The target was 3-hydroxyacyl-thioester dehydratase Z, or possibly one domain of it, and the binder was a 92-residue minibinder.

Target sequence: MTTIYSSAEQLLAAEGQDLGATDWIEIDQARVNLFAEATGDHQWIHVDPVRAASGPFGGCIAHGYLTLSLVNLFLPQLIQVDNLRMGVNYGCDRVRFPAPVKVGARIRGRGEVVRVEQVGAAVQATVRVSVEIEGGERPGCVVDTISRYTFN

Starting binder sequence: REEIIRRLEELLEELLELYAKLKDLVENGDENTQLKHYYPYANAWAIIEELEEVIDAYYSGDDDYSDSELEELAEDAEDVAEESYEALYIDR

The site on the target combined a largely nonpolar stretch (W44, I45, P56, F57, F97 and P98) with several arginines, including R51 on a helix, R94 and R96 on a strand, and R138 in a loop. The binder faced it with its second and third helices. All structures and outcomes here were computed rather than measured, so every statement about binding is a prediction.

Each variant was built on and compared with the best design so far, called the reference, which was initially the starting binder.

## Variant 1: position 69

Substituting E to W at position 69, in helix 3, gave a variant that ranked higher than the start. The glutamate had only grazed target R115, whereas the tryptophan packed against target R94. An indole offers a broad face for an arginine to lie on, which may have outweighed the loss of binder E82's packing and salt bridge with target R138. This variant became the reference.

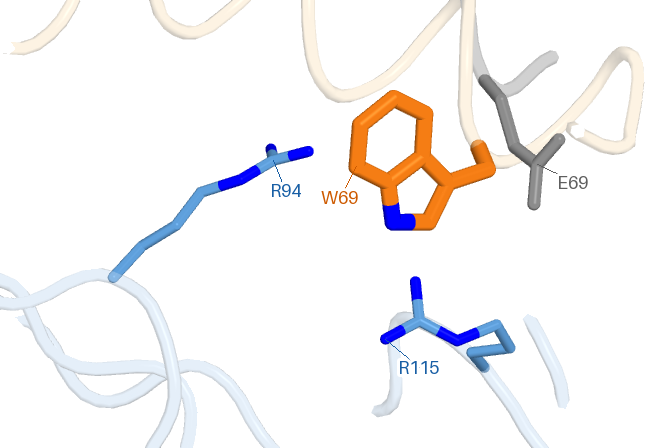
The E to W substitution at position 69 is shown with target R94 and R115, with the old side chain gray, the new one orange and target residues blue. Each close-up shows one of several predicted models, with close polar atoms joined by dashes; the text goes by what most predictions agree on, which may be fewer bonds.

## Variant 2: position 50

With E to R at position 50, in helix 2, the design scored far below the reference. E50 had formed a salt bridge with target R94, and the variant could not be placed reliably on the target. Charge reversal probably turned an attraction into a repulsion.

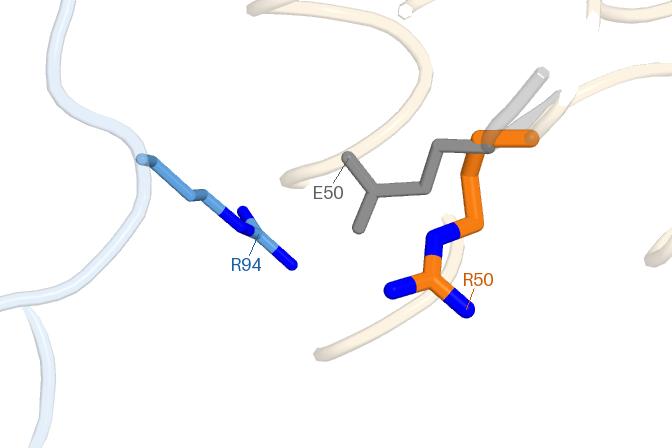
The E to R substitution at position 50 is shown with target R94.

## Variant 3: positions 35, 36 and 50

The combination of L to N at position 35, K to H at position 36 and E to Q at position 50 ranked much lower. L35 had packed against target W44, I45 and P56, while K36 had only brushed P56 and F57. The variant, which had no dependable binding mode, made a hydrophobic contact polar and removed the charge facing R94. Either could have hurt, but their effects were not separable.

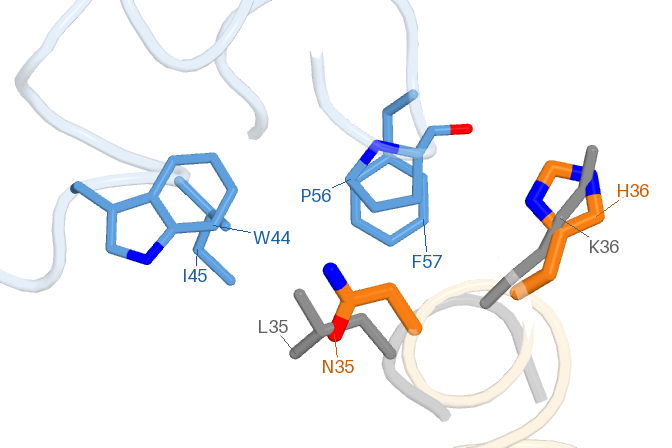
L to N at position 35 and K to H at position 36 are shown with target W44, I45, P56 and F57, with the variant laid onto the earlier design's pose.

## Variant 4: position 50

For E to D at position 50, the predicted effect was strongly negative, and the model settled on no clear arrangement. Aspartate keeps the charge but is one methylene shorter, so perhaps it could not reach target R94 from where this reference held the helix.

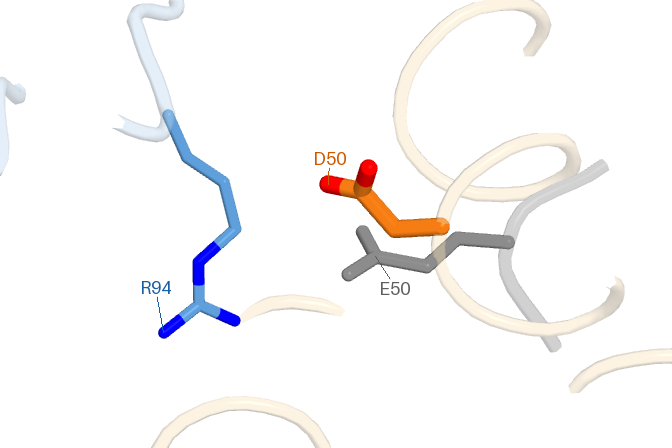
The E to D substitution at position 50 is shown with target R94.

## Variant 5: positions 68, 80, 83 and 86

Changing S to H at position 68, V to Y at position 80, E to W at position 83 and E to Y at position 86 was predicted to destabilize the complex severely. On helix 3, S68 had hardly met the target, V80 had packed on target R96, and E83 and E86 had formed salt bridges with R96 and R138, respectively. Added bulk and lost charge were both plausible causes, though the docking was too uncertain to tell.

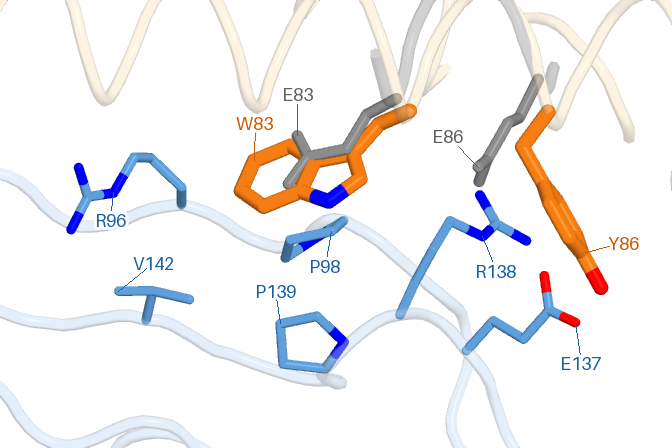
E to W at position 83 and E to Y at position 86 are shown with target R96, P98, E137 and R138.

## Variant 6: position 32

The substitution N to Y at position 32 ranked lower than the reference. The asparagine, on helix 2, had rested against the target loop at G55 and P56. Tyrosine often packs well on proline, but here the binder's placement became uncertain, and the contacts did not explain why.

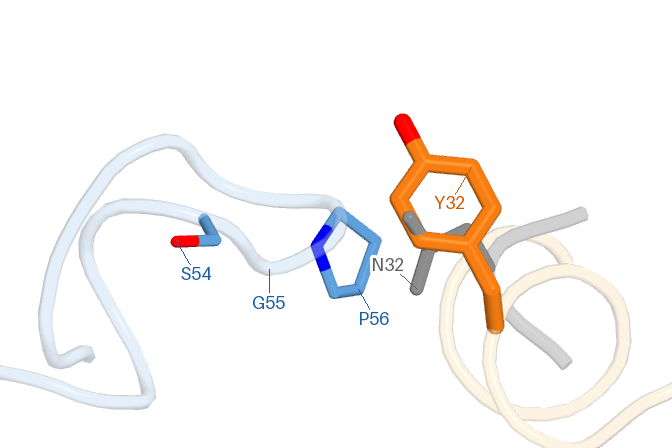
The N to Y substitution at position 32 is shown with target S54, G55 and P56.

## Variant 7: position 39

Y to Q at position 39 was expected to reduce affinity. The tyrosine had packed on target F97, and no trustworthy pose emerged without it. A flexible, polar glutamine was probably a poor stand-in for an aromatic ring. The reference remained variant 1.

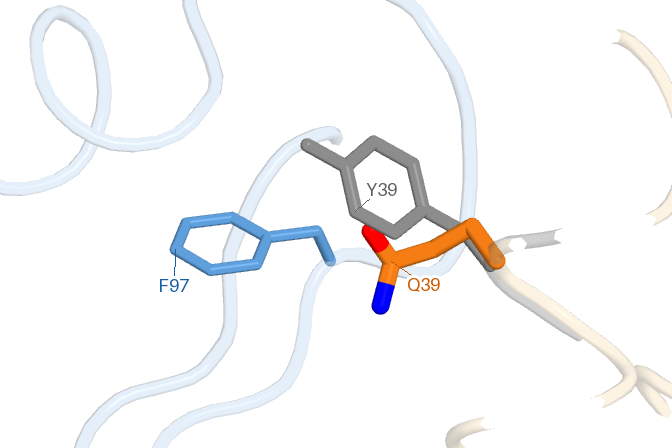
The Y to Q substitution at position 39 is shown with target F97.

## Variant 8: positions 32, 46 and 51

Together, N to Y at position 32, A to W at position 46 and L to I at position 51 scored above the reference. Y32 packed on target G55 and P56, as the asparagine had. W46 reached target R94 and R96 where alanine had made no steady contact, and position 51 had no lasting contact before or after.

The pose also shifted. Binder K36 gained packing on target P56, and Y39 on F57 and P98, while binder N43 left R96 and D76 lost its salt bridges to R94 and R128. Since Y32 alone had ranked lower, W46 was a plausible driver, but it was not tested alone. All three substitutions were carried forward.

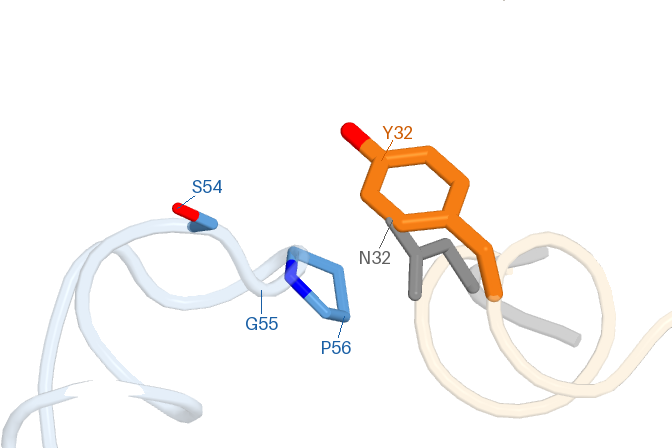
The N to Y substitution at position 32 is shown with target S54, G55 and P56.

## Variant 9: position 79

D to Q at position 79, in helix 3, left the ranking about the same. The aspartate had made only marginal contact with target R138, and the glutamine hydrogen-bonded to target E137. An exposed hydrogen bond competes with water, which may be why it added little. The substitution was not kept.

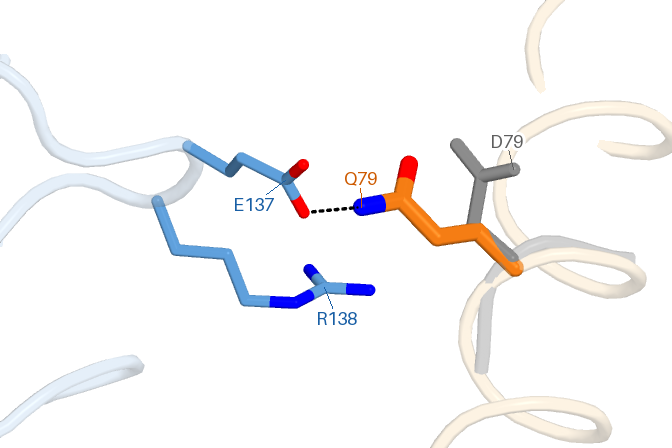
The D to Q substitution at position 79 is shown with target E137 and R138.

## Variant 10: position 50

On the current reference, E to D at position 50 was predicted to stabilize the complex. The glutamate had paired with target R94 alone, whereas the aspartate formed salt bridges with both R94 and R96, although binder W46 lost its packing on R94. The same substitution had ranked far lower in variant 4, so the intervening pose shift probably changed which side-chain length fitted. This became the reference.

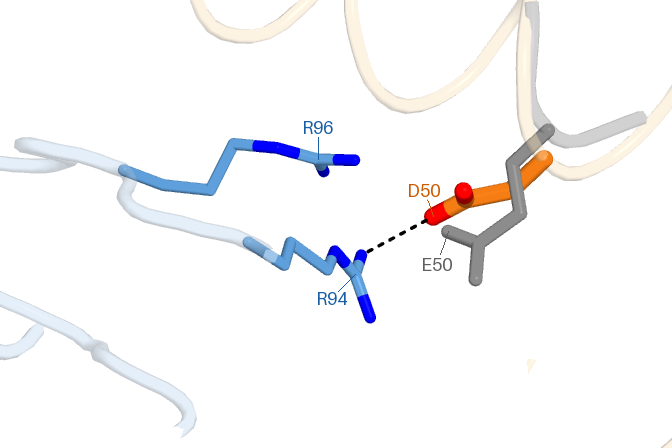
The E to D substitution at position 50 is shown with target R94 and R96.

## Variant 11: position 79

With D50 in place, D to Q at position 79 scored roughly level with the reference. A glancing contact with target R138 again gave way to a hydrogen bond with E137, without evident benefit, and the aspartate stayed.

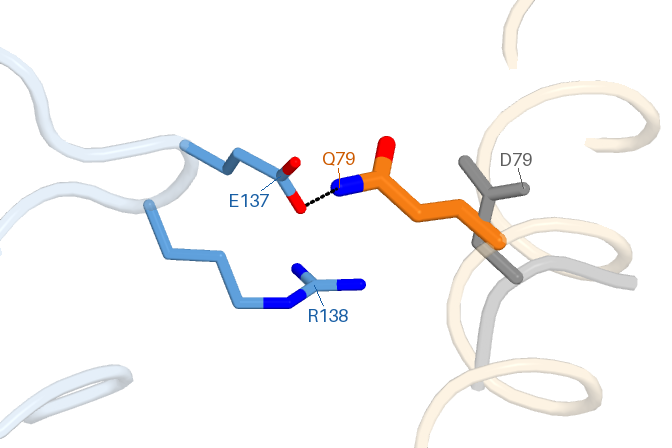
The D to Q substitution at position 79 is shown beside target E137 and R138.

## Variant 12: positions 31, 35, 46 and 76

A variant with E to I at position 31, L to H at position 35, W to F at position 46 and D to E at position 76 ranked far lower. E31 had hydrogen-bonded to target W44 and paired with R51, neither of which an isoleucine side chain can do. L35 had packed among W44, I45, P56 and F57, W46 had lain on R96, and D76 had by then paired with R138. With so much disturbed and no reliable model of the complex, no single substitution could be blamed.

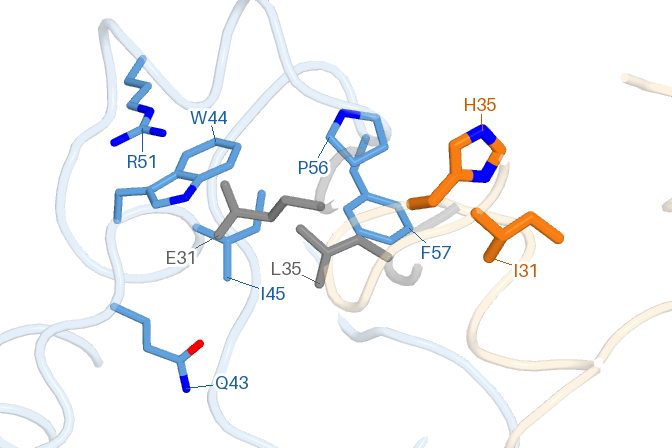
L to H at position 35 and E to I at position 31 are shown with target W44, I45, R51, P56 and F57.

## Variant 13: positions 32, 35 and 76

The predicted effect of Y to W at position 32, L to N at position 35 and D to N at position 76 was strongly negative. W32 still packed on target G55 and P56, and binder W46 regained R94. However, N35 only skimmed the hydrophobic patch that leucine had filled, and N76 made a hydrogen bond to target R138 in place of a salt bridge. Those weakened contacts were the likeliest causes, in unknown proportion.

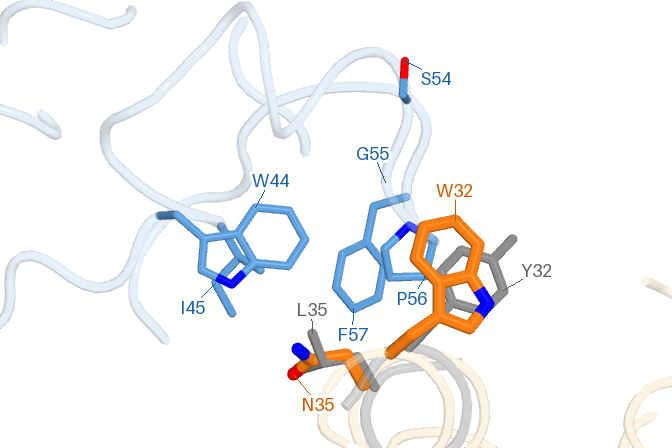
L to N at position 35 and Y to W at position 32 are shown with target W44, I45, G55, P56 and F57.

## Variant 14: position 50

D to A at position 50 was expected to reduce affinity greatly. Alanine could not replace the salt bridges to target R94 and R96, and the binder no longer had a well-defined position. Because alanine adds neither bulk nor positive charge, the loss of the carboxylate itself seemed responsible.

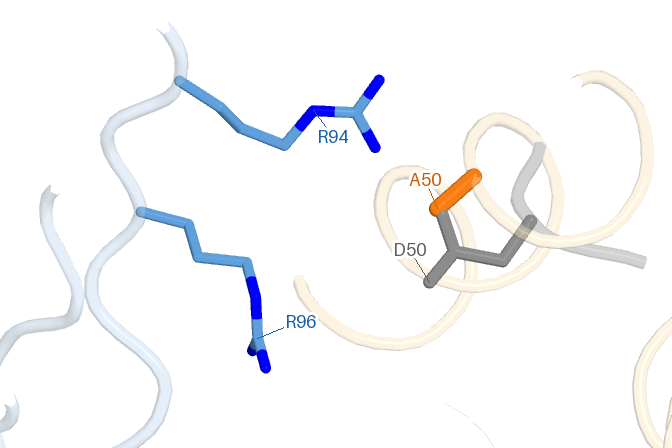
The D to A substitution at position 50 is shown with target R94 and R96.

## Variant 15: positions 47, 68, 79 and 83

Combining I to T at position 47, S to K at position 68, D to Q at position 79 and E to L at position 83 gave a design that ranked higher. Position 47 made no steady target contact either way, while K68 formed a new salt bridge with target E112. L83 packed on target R138, giving up the glutamate's salt bridge there but also removing a like charge near E137. Q79 hydrogen-bonded to the E137 backbone and to R138, on which it also packed. Binder N43 gained a hydrogen bond to R138, and W46 gained packing on P98.

Q79 had made little difference alone, so the gain presumably came from the other substitutions or from the combination. All four were kept.

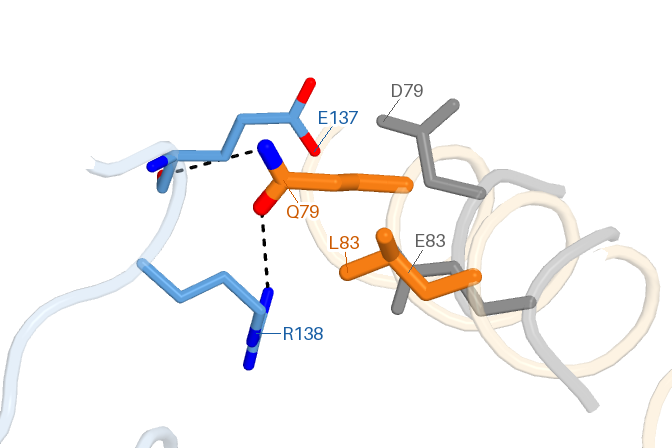
E to L at position 83 and D to Q at position 79 are shown with target E137 and R138.

## The resulting design

Variant 15 was the best overall, ranking far higher than the start with a confidently modelled interface. It carried Y32, W46, T47, D50, I51, K68, W69, Q79 and L83, although W69 was no longer among the main contacts.

Final binder sequence: REEIIRRLEELLEELLELYAKLKDLVENGDEYTQLKHYYPYANAWWTIEDIEEVIDAYYSGDDDYSDKWLEELAEDAEQVAELSYEALYIDR

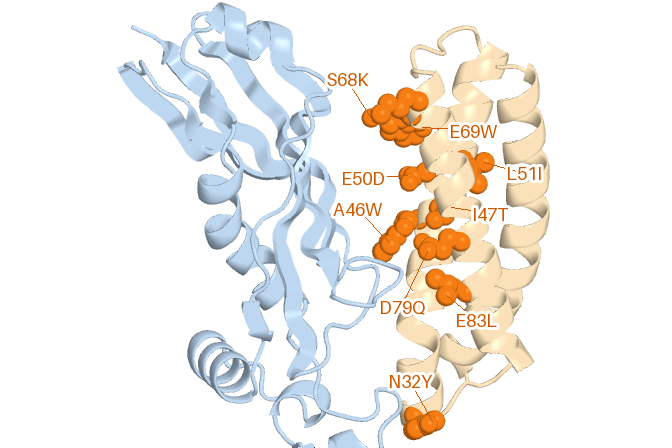
The whole final complex is shown with the target pale blue, the binder pale orange and side chains that differ from the start as orange spheres.

## What the target wanted

The predictions favored an interface carried mainly by binder helix 2. The clearest preference was an acid at position 50, facing target R94 and R96, with its best length depending on the pose. Position 39 favored an aromatic ring, which finally packed on F57 and F97 through P100. Hydrophobic L35 against W44, I45, P56 and F57 also looked important, though it was only changed alongside other positions.

Support came from binder E31 at target W44 and R51, Y32 on the G55 and P56 loop, and bulky W46 over R96 to P98. On helix 3, the best model paired K68 with target E112 and surrounded R138 with acidic D76, polar Q79 and nonpolar L83, though their individual contributions were unresolved.

The predictions argued against neutral or positive residues at position 50, polar replacements at 35 or 39, and loading helix 3 with several aromatics at once. They also cautioned against judging a substitution on one background, since both Y32 and D50 ranked lower before appearing in the best design.